The target here is 2-dehydro-3-deoxyphosphogluconate aldolase from Cyanophyceae, an enzyme best known from the Entner-Doudoroff pathway of sugar breakdown. The sequence used may be one domain of it.

Target sequence: MIGSLHQQPLLLVLRPRAPIDAAPMLERLHALGLQHVEIAWRSSSGWSGQCRELIASFPALWFGAASIGSSEAVLAAKEAGFRYALAPILEPALLRQANALGITLVPGVMTPTEIHQAKALGCRLVKLFPAAALGASYWAGLREPLGGTLPFCIAAGGLLAADVRPWLDAGVDAIALGAGRQGWSEEFCGGLAQVLEDLPRPR

The binder is a minibinder of 83 residues, built largely from helices.

Starting design: SMYEEFAALPTDELEAAIEELKAKIKKVKKALKKLRKKMREAGPDSENAAEDAIDESGLALKLRYHKKRLKEARKVLEERRRQ

Structure prediction before any mutation:
């Protein structure tokens, strides 16, 4: 996962009512050359099976389970076949549960204390959330106070396609984007295509 | 498996799931029919041909998934009604 994010430091968060409803958008994203997608957790009986179907249908995509903030959600992500998941919170018990199931759980963090705790728990990746409220310079500014090293940072929350290059230049390692209130418009897809052209090519 | 998921349901819930799947299939079929008509009328060289083909592929995936689930749900119901 970190290796693929070094090549394309971009993830798209999909929040469908049911995962199978994301299939048309996944075809569009795959055709654009996007490599990393997240499917948001929802407590519904069909979520795991539908995610499993999508993962099987798009073997070239890296799938993550988003909004994994409970024991139930971790189990559902395992049942669906996700190899990595993203939590909105830092919860040591969830990290231990995910590790025992062979899932890499990326904790959500905001403060120096939470980042320090994530490092102490052995997390190599964190999700900085909500990134837009913190500003592009926030992450890099934590390096010296926290001892000179930071985890791999996925910046998420309130970011737009235009933020990708400036935020990467400011020192975050990857960007997670969502469609926002308007959903997946042709304008959004056009902006995403431009971002993908401006990023380094995969090796 | 899909079969095992449906086999775990009470018969009244299984029947409700079948009706829900039928409704979902009808909705996706309607959307596909509309898109395919648009594609035929525009022709293969239209400005939107590639985008429409991608959208068709995504709707086809949804349709195959719902049909697969309906088939399995009906198998479970049929098995329950045999002696």
């Amino acid at each position: 996962m970190i290796g693929s994010l070094h090549q394309q430091p971009l993830l798209l968060v999909l929040r469908p009512r049911a995962p199978i409803d994301a299939a048309p958008m996944l075809e569009r994203l795959h055709a654009l050359g996007l490599q990393h997608v997240e499917i948001a957790w929802r407590s519904s009986s069909g979520w795991s099976g539908q995610c499993r179907e999508l993962i099987a249908s798009f073997p070239a995509l890296w799938f993550g389970a988003a909004s994994i903030g409970s024991s139930e959600a971790v189990l559902a992500a395992k049942e669906a076949g996700f190899r990595y998941a993203l939590a909105p919170i830092l919860e040591p018990a969830l990290l231990r549960q995910a590790n025992a199931l062979g899932i890499t759980l990326v904790p959500g963090v905001m403060t120096p204390t939470e980042i320090h705790q994530a490092k102490a728990l052995g997390c190599r990746l964190v999700k900085l959330f909500p990134a837009a409220a913190l500003g592009a310079s926030y992450w890099a500014g934590l390096r010296e106070p926290l001892g000179g090293t930071l985890p791999f940072c996925i910046a998420a929350g309130g970011l737009l396609a235009a933020d990708v290059r400036p935020w990467l230049d400011a020192g975050v390692d990857a960007i997670a984007l969502g469609a926002g209130r308007q959903g997946w418009s042709e304008e959004f897809c056009g902006g995403l295509a431009q971002v993908l052209e401006d990023l380094p090519r995969p090796r | 498996s899909m079969y095992e998921e449906f086999a775990a349901l009470p018969t009244d819930e299984l029947e409700a799931a079948i009706e829900e799947l039928k409704a979902k299939i009808k909705k996706v079929k309607k959307a596909l029919k509309k898109l395919r008509k648009k594609m035929r009328e525009a022709g293969p060289d239209s400005e939107n041909a590639a985008e429409d083909a991608i959208d068709e592929s995504g709707l086809a995936l949804k349709l195959r998934y719902h049909k697969k689930r309906l088939k399995e749900a009906r198998k479970v119901l049929e098995e329950r009604r045999r002696q």

This starting design does not settle against the target in any way the model trusts, so its contacts cannot be read residue by residue. Every structure and every binding effect described here is computed; none has been measured. Each mutant is compared with the reference, meaning the best design so far, and replacements join the reference only when the prediction improves.

The first mutant is Tyr65→Ser, in the binder's third helix. It swaps a large aromatic side chain for a small polar one. With no trusted placement for the reference, what Tyr65 touches is unknown. The Tyr65→Ser variant is predicted to leave this binder less able to bind the target, so Tyr65 stays. The mutant has no dependable placement either, so the contacts cannot explain the drop. The loss of a large aromatic surface is one possible reason.

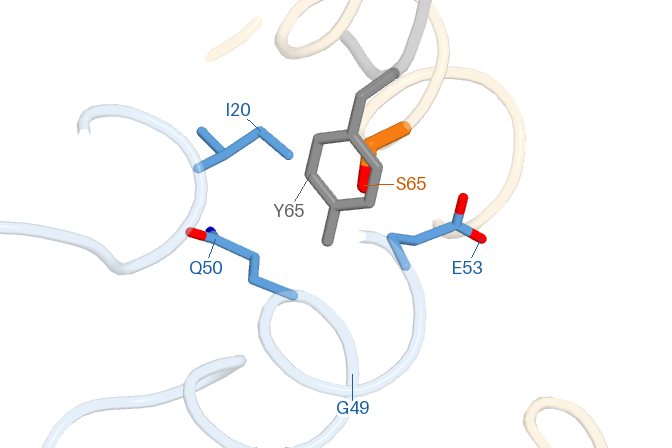
Tyr65→Ser near the target's Ile20, Gly49, Gln50 and Glu53, with the old side chain in gray, the new one in orange and the target's residues in blue. The close-ups each come from a single predicted structure, whose polar contacts are dashed; some don't hold up in repeat predictions, and the text doesn't count them.

Next comes Ile54→Leu, also in the third helix. The two side chains have the same atoms and much the same greasiness, but they branch at different points. Again, the old residue's contacts are unknown. Judged against the reference, Ile54→Leu confers greatly improved binding in the prediction, and Leu54 is carried forward. The complex now has a confident placement, with Leu54 resting against the target's Glu27, Arg28 and Ala31. Since size and polarity barely change, the shape of the side chain is the likeliest reason.

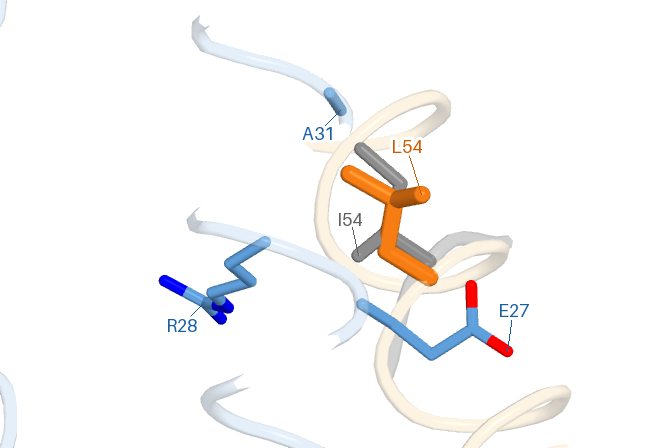
Ile54→Leu beside the target's Glu27, Arg28 and Ala31.

The same position is then tested with Leu54→Tyr. In the reference, Leu54 lies against the target's Glu27, Arg28 and Ala31, and tyrosine offers a bigger, aromatic side chain with a polar end. With Leu54→Tyr in the sequence, affinity is expected to be lower, and Leu54 remains. Tyr54 meets the same three target residues, but two contacts disappear elsewhere: the binder's Ser57 loses its hydrogen bond to the target's Glu27, and the binder's Lys62 no longer touches the target's Asp21. The extra bulk may disturb the neighboring contacts.

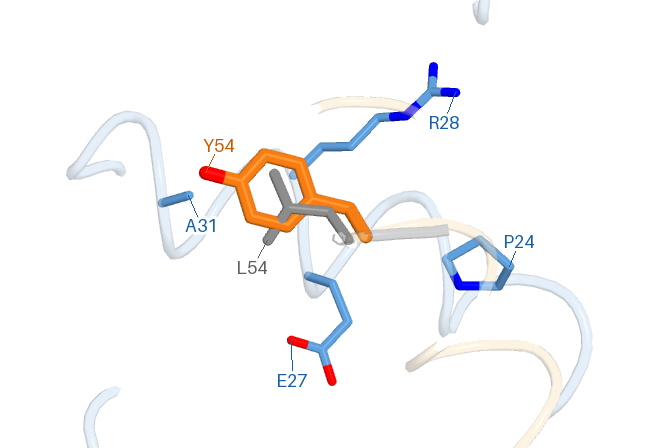
Leu54→Tyr beside the target's Pro24, Glu27, Arg28 and Ala31.

Two replacements arrive together in Leu61→Ile + Tyr65→Phe, both in the third helix. Leu61 nestles against the target's Ile20, Ala23 and Phe58, while Tyr65 covers the target's Ile20, Gln50 and Glu53. Swapped into the reference, the pair is predicted to impair binding to the target severely, and neither is kept. Ile61 loses Ile20 but keeps Ala23 and Phe58; Phe65 keeps all its old neighbors and adds Gly49. Phenylalanine lacks tyrosine's polar hydroxyl, which may matter beside Gln50 and Glu53, but the pair cannot show which replacement does the harm.

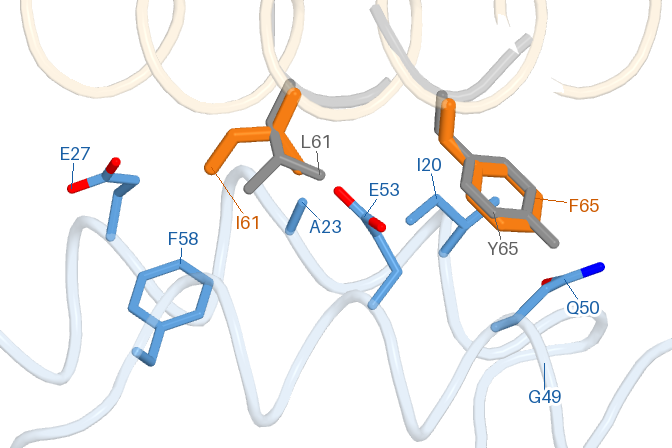
Leu61→Ile + Tyr65→Phe around the target's Ile20, Ala23, Glu27, Gly49, Gln50, Glu53 and Phe58.

Another pair follows: Ser57→Lys + Lys68→Arg, again in the third helix. Ser57 touches the target's Glu27 and forms a hydrogen bond with it, while Lys68 forms a salt bridge with the target's Glu53. The paired variant is predicted to leave this binder better able to bind the target, so both Lys57 and Arg68 enter the reference. Lys57 now makes a salt bridge with Glu27, and Arg68 preserves the one with Glu53, although the binder's Leu61 gives up its contact with the target's Ile20. A new positive charge facing Glu27 is a plausible source of the gain, but the two replacements are not separated here.

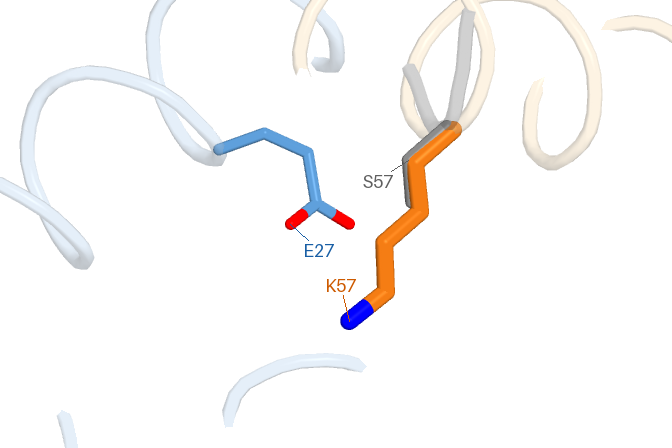
Ser57→Lys beside the target's Glu27.

Glu5→Asp moves to the binder's first helix. Glu5 sits near the target's Glu79, and both are negatively charged. Aspartate keeps the charge on a shorter side chain. Judged against the reference, Glu5→Asp confers essentially no change in predicted binding, and Glu5 stays. Asp5 has no steady contact with the target. The like-charged pair probably contributes little to begin with.

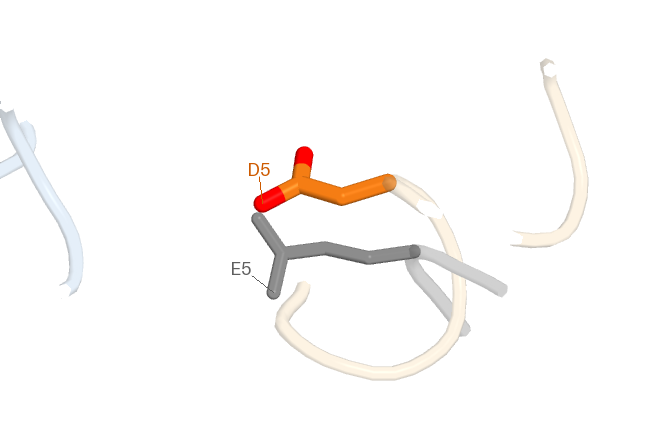
Glu5→Asp in the binder's first helix, with no target residue close enough to be drawn.

Gly58→Val returns to the third helix. Gly58 has no side chain beyond a hydrogen and only lightly contacts the target's Ala23, Pro24 and Glu27. Valine adds a branched, greasy group at that close approach. Once Gly58→Val is in the sequence, predicted affinity is far lower, so the glycine is retained. The model also loses its confident placement, leaving no reliable new contacts to describe. The likely reason is size: there may be no room for a side chain here.

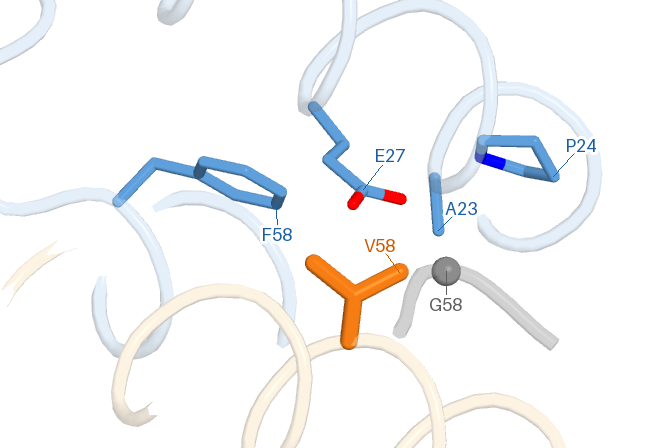
Gly58→Val near the target's Ala23, Pro24, Glu27 and Phe58.

Leu54→His asks what a smaller, more polar ring does where Leu54 meets the target's Glu27, Arg28 and Ala31. Swapped into the reference, this replacement is predicted to impair binding to the target, and leucine keeps its place. His54 reaches the same three residues, so the list of contacts alone does not account for the loss. Histidine's greater polarity may make it a poorer partner for this patch.

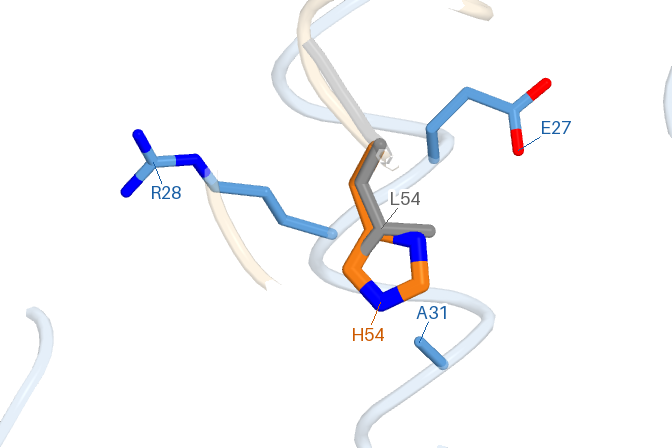
Leu54→His beside the target's Glu27, Arg28 and Ala31.

Glu51→Asn sits earlier in the third helix. Glu51 lies against the target's Arg28 but also close to the target's Glu186, which shares its negative charge. Asparagine is polar but neutral. The Glu51→Asn variant is predicted to leave this binder better able to bind the target, and Asn51 joins the reference. It still rests against Arg28, while the clash of like charges with Glu186 is gone. Relief of that repulsion is the natural inference.

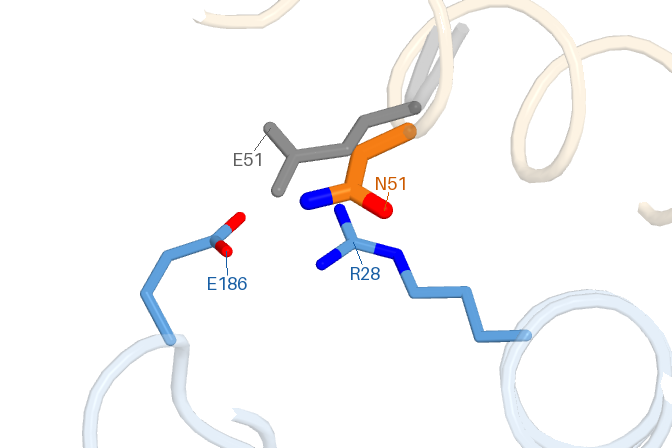
Glu51→Asn beside the target's Arg28 and Glu186.

Lys62→Ile trades a charged side chain for a greasy one. Lys62 lies along the target's Ile20 and Asp21 and makes a salt bridge with Asp21. Judged against the reference, Lys62→Ile confers about the same predicted binding, so the lysine stays. Ile62 still touches Ile20 and Asp21 and adds Pro24, while the binder's Leu61 regains the target's Ile20. The added greasy contact may roughly pay for the lost salt bridge.

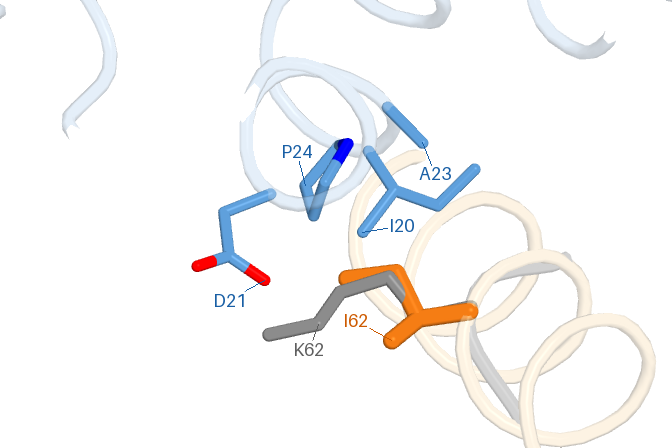
Lys62→Ile beside the target's Ile20, Asp21, Ala23 and Pro24.

Lys57→Phe + Leu61→Ile changes two contact positions at once. Lys57 touches the target's Glu27 and forms a salt bridge with it, and Leu61 lies against the target's Ala23 and Phe58. With both replacements in the sequence, affinity is expected to be far lower, and both are left out. The confident placement vanishes, so no new contacts can be trusted. Losing the positive charge opposite Glu27 may contribute, but the share owed to each replacement is unknown.

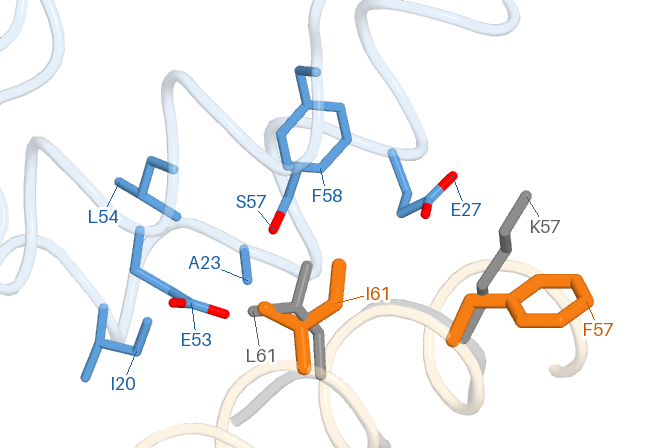
Lys57→Phe + Leu61→Ile around the target's Ile20, Ala23, Glu27, Glu53, Leu54, Ser57 and Phe58.

Ala17→Glu + Lys62→Ile joins a change in the second helix to one already seen alone. Ala17 has no steady contact with the target; Lys62 again holds Ile20 and Asp21, with its salt bridge to Asp21. Swapped into the reference, the pair is predicted to leave binding to the target about unaltered, and neither is adopted. Glu17 also finds no steady partner, while Ile62 again touches Ile20, Asp21 and Pro24, and the binder's Leu61 regains Ile20. A charge added away from the interface probably has little to act on.

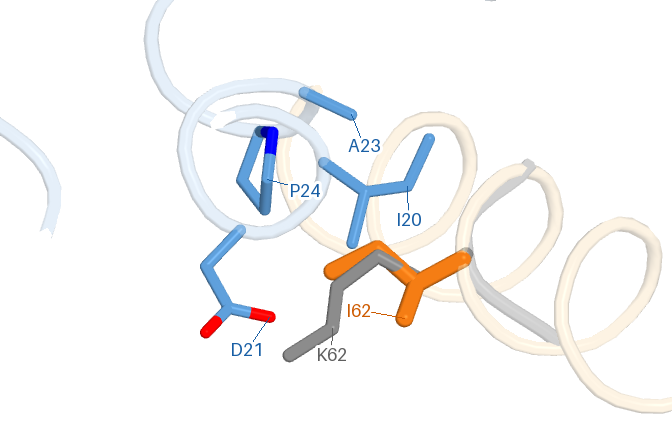
Lys62→Ile, from the paired mutant, beside the target's Ile20, Asp21, Ala23 and Pro24.

Lys57→Glu isolates the charge question at position 57. The lysine's salt bridge with the target's Glu27 now faces a full reversal of charge. The Lys57→Glu variant is predicted to leave this binder far less able to bind the target, and the lysine is kept. Glu57 still touches Glu27, but two negative charges now sit side by side. Repulsion in place of attraction is the straightforward reading.

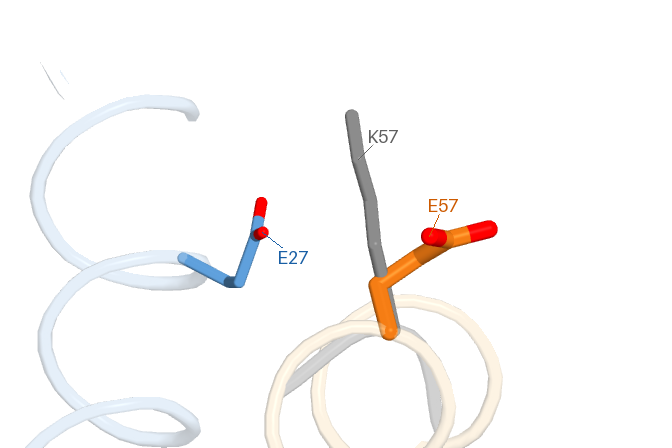
Lys57→Glu beside the target's Glu27.

Leu54→Phe + Tyr65→Phe puts an aromatic ring at position 54 and strips the hydroxyl from position 65. Leu54 contacts the target's Glu27, Arg28 and Ala31; Tyr65 contacts Ile20, Gln50 and Glu53. Judged against the reference, the pair confers severely diminished binding in the prediction, and neither is carried forward. The trusted placement is lost, so the contacts cannot say why. Excess bulk at 54 and the missing hydroxyl at 65 are both possible causes.

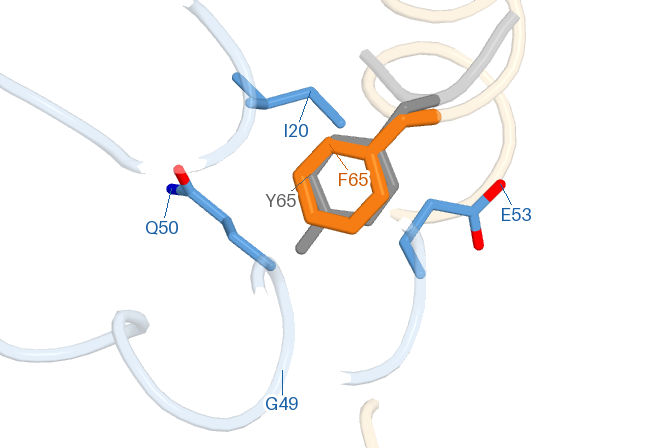
Tyr65→Phe, from the paired mutant, near the target's Ile20, Gly49, Gln50 and Glu53.

Lys62→Leu tries another greasy side chain where the lysine touches the target's Ile20 and Asp21 and bridges to Asp21. Once Lys62→Leu is in the sequence, predicted affinity is far lower, and Lys62 remains. Leu62 keeps only Ile20, and the binder's Leu59 loses its contact with the target's Pro24. Loss of charge cannot be the whole story, since isoleucine is tolerated here; side-chain shape may decide whether the neighboring contacts survive.

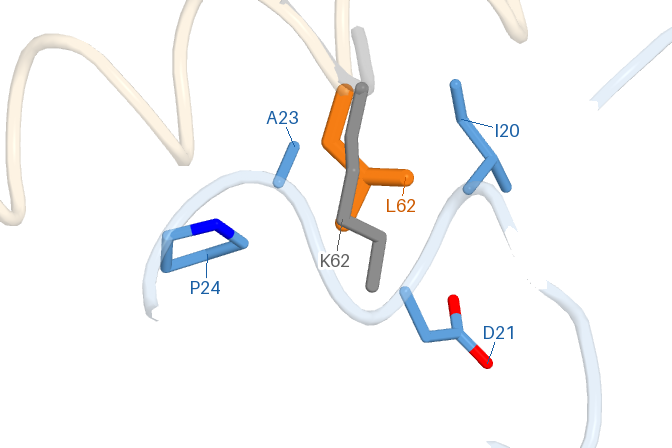
Lys62→Leu beside the target's Ile20, Asp21, Ala23 and Pro24.

The best design is therefore the reference carrying Asn51, Leu54, Lys57 and Arg68, and it is predicted to bind far better than the start.

Final design: SMYEEFAALPTDELEAAIEELKAKIKKVKKALKKLRKKMREAGPDSENAANDALDEKGLALKLRYHKRRLKEARKVLEERRRQ

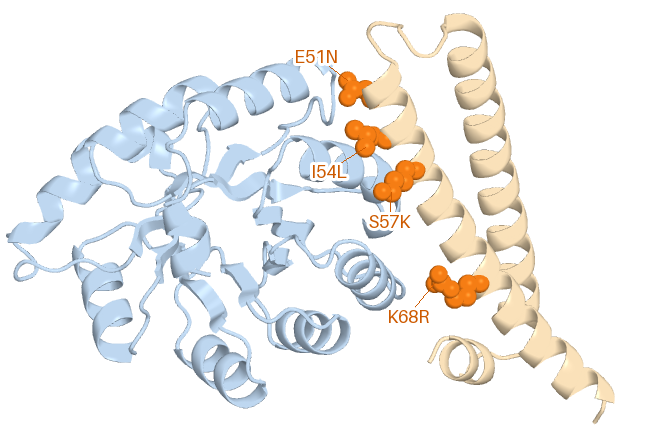
The whole final complex, with the target in pale blue, the binder in pale orange and the side chains that differ from the start as orange spheres.

What this target wants, as far as the predictions show, is one well-fitted helix, the binder's third, laid across a surface that mixes greasy patches with charges. Position 54 favors leucine against the target's Glu27, Arg28 and Ala31: isoleucine, tyrosine and histidine each fare worse alone, and phenylalanine fails only as part of a pair. Position 58 favors glycine, and valine there is best avoided.

Charge needs matching to each neighbor. Position 57 favors a positive side chain opposite the target's Glu27 and strongly disfavors a negative one. Position 68 likewise faces Glu53 with a positive charge, though arginine's advantage over lysine is untested on its own. The binder's Asp55 supplies the opposite sign, pairing with the target's Arg28. At position 51, neutral asparagine is favored over glutamate near the target's Glu186.

Position 62 accepts lysine or isoleucine but not leucine, so greasiness alone is a poor guide. Leu59 and Leu61 cover the target's Pro24 and its Ala23 and Phe58, respectively; isoleucine at 61 appears only in failing pairs, so its own effect stays open. Tyr65, set against Ile20, Gln50 and Glu53, is best kept: serine is predicted to be worse, while phenylalanine has been tried only in company. Changes away from the contact surface, such as those at 5 and 17, offer little sign of gain.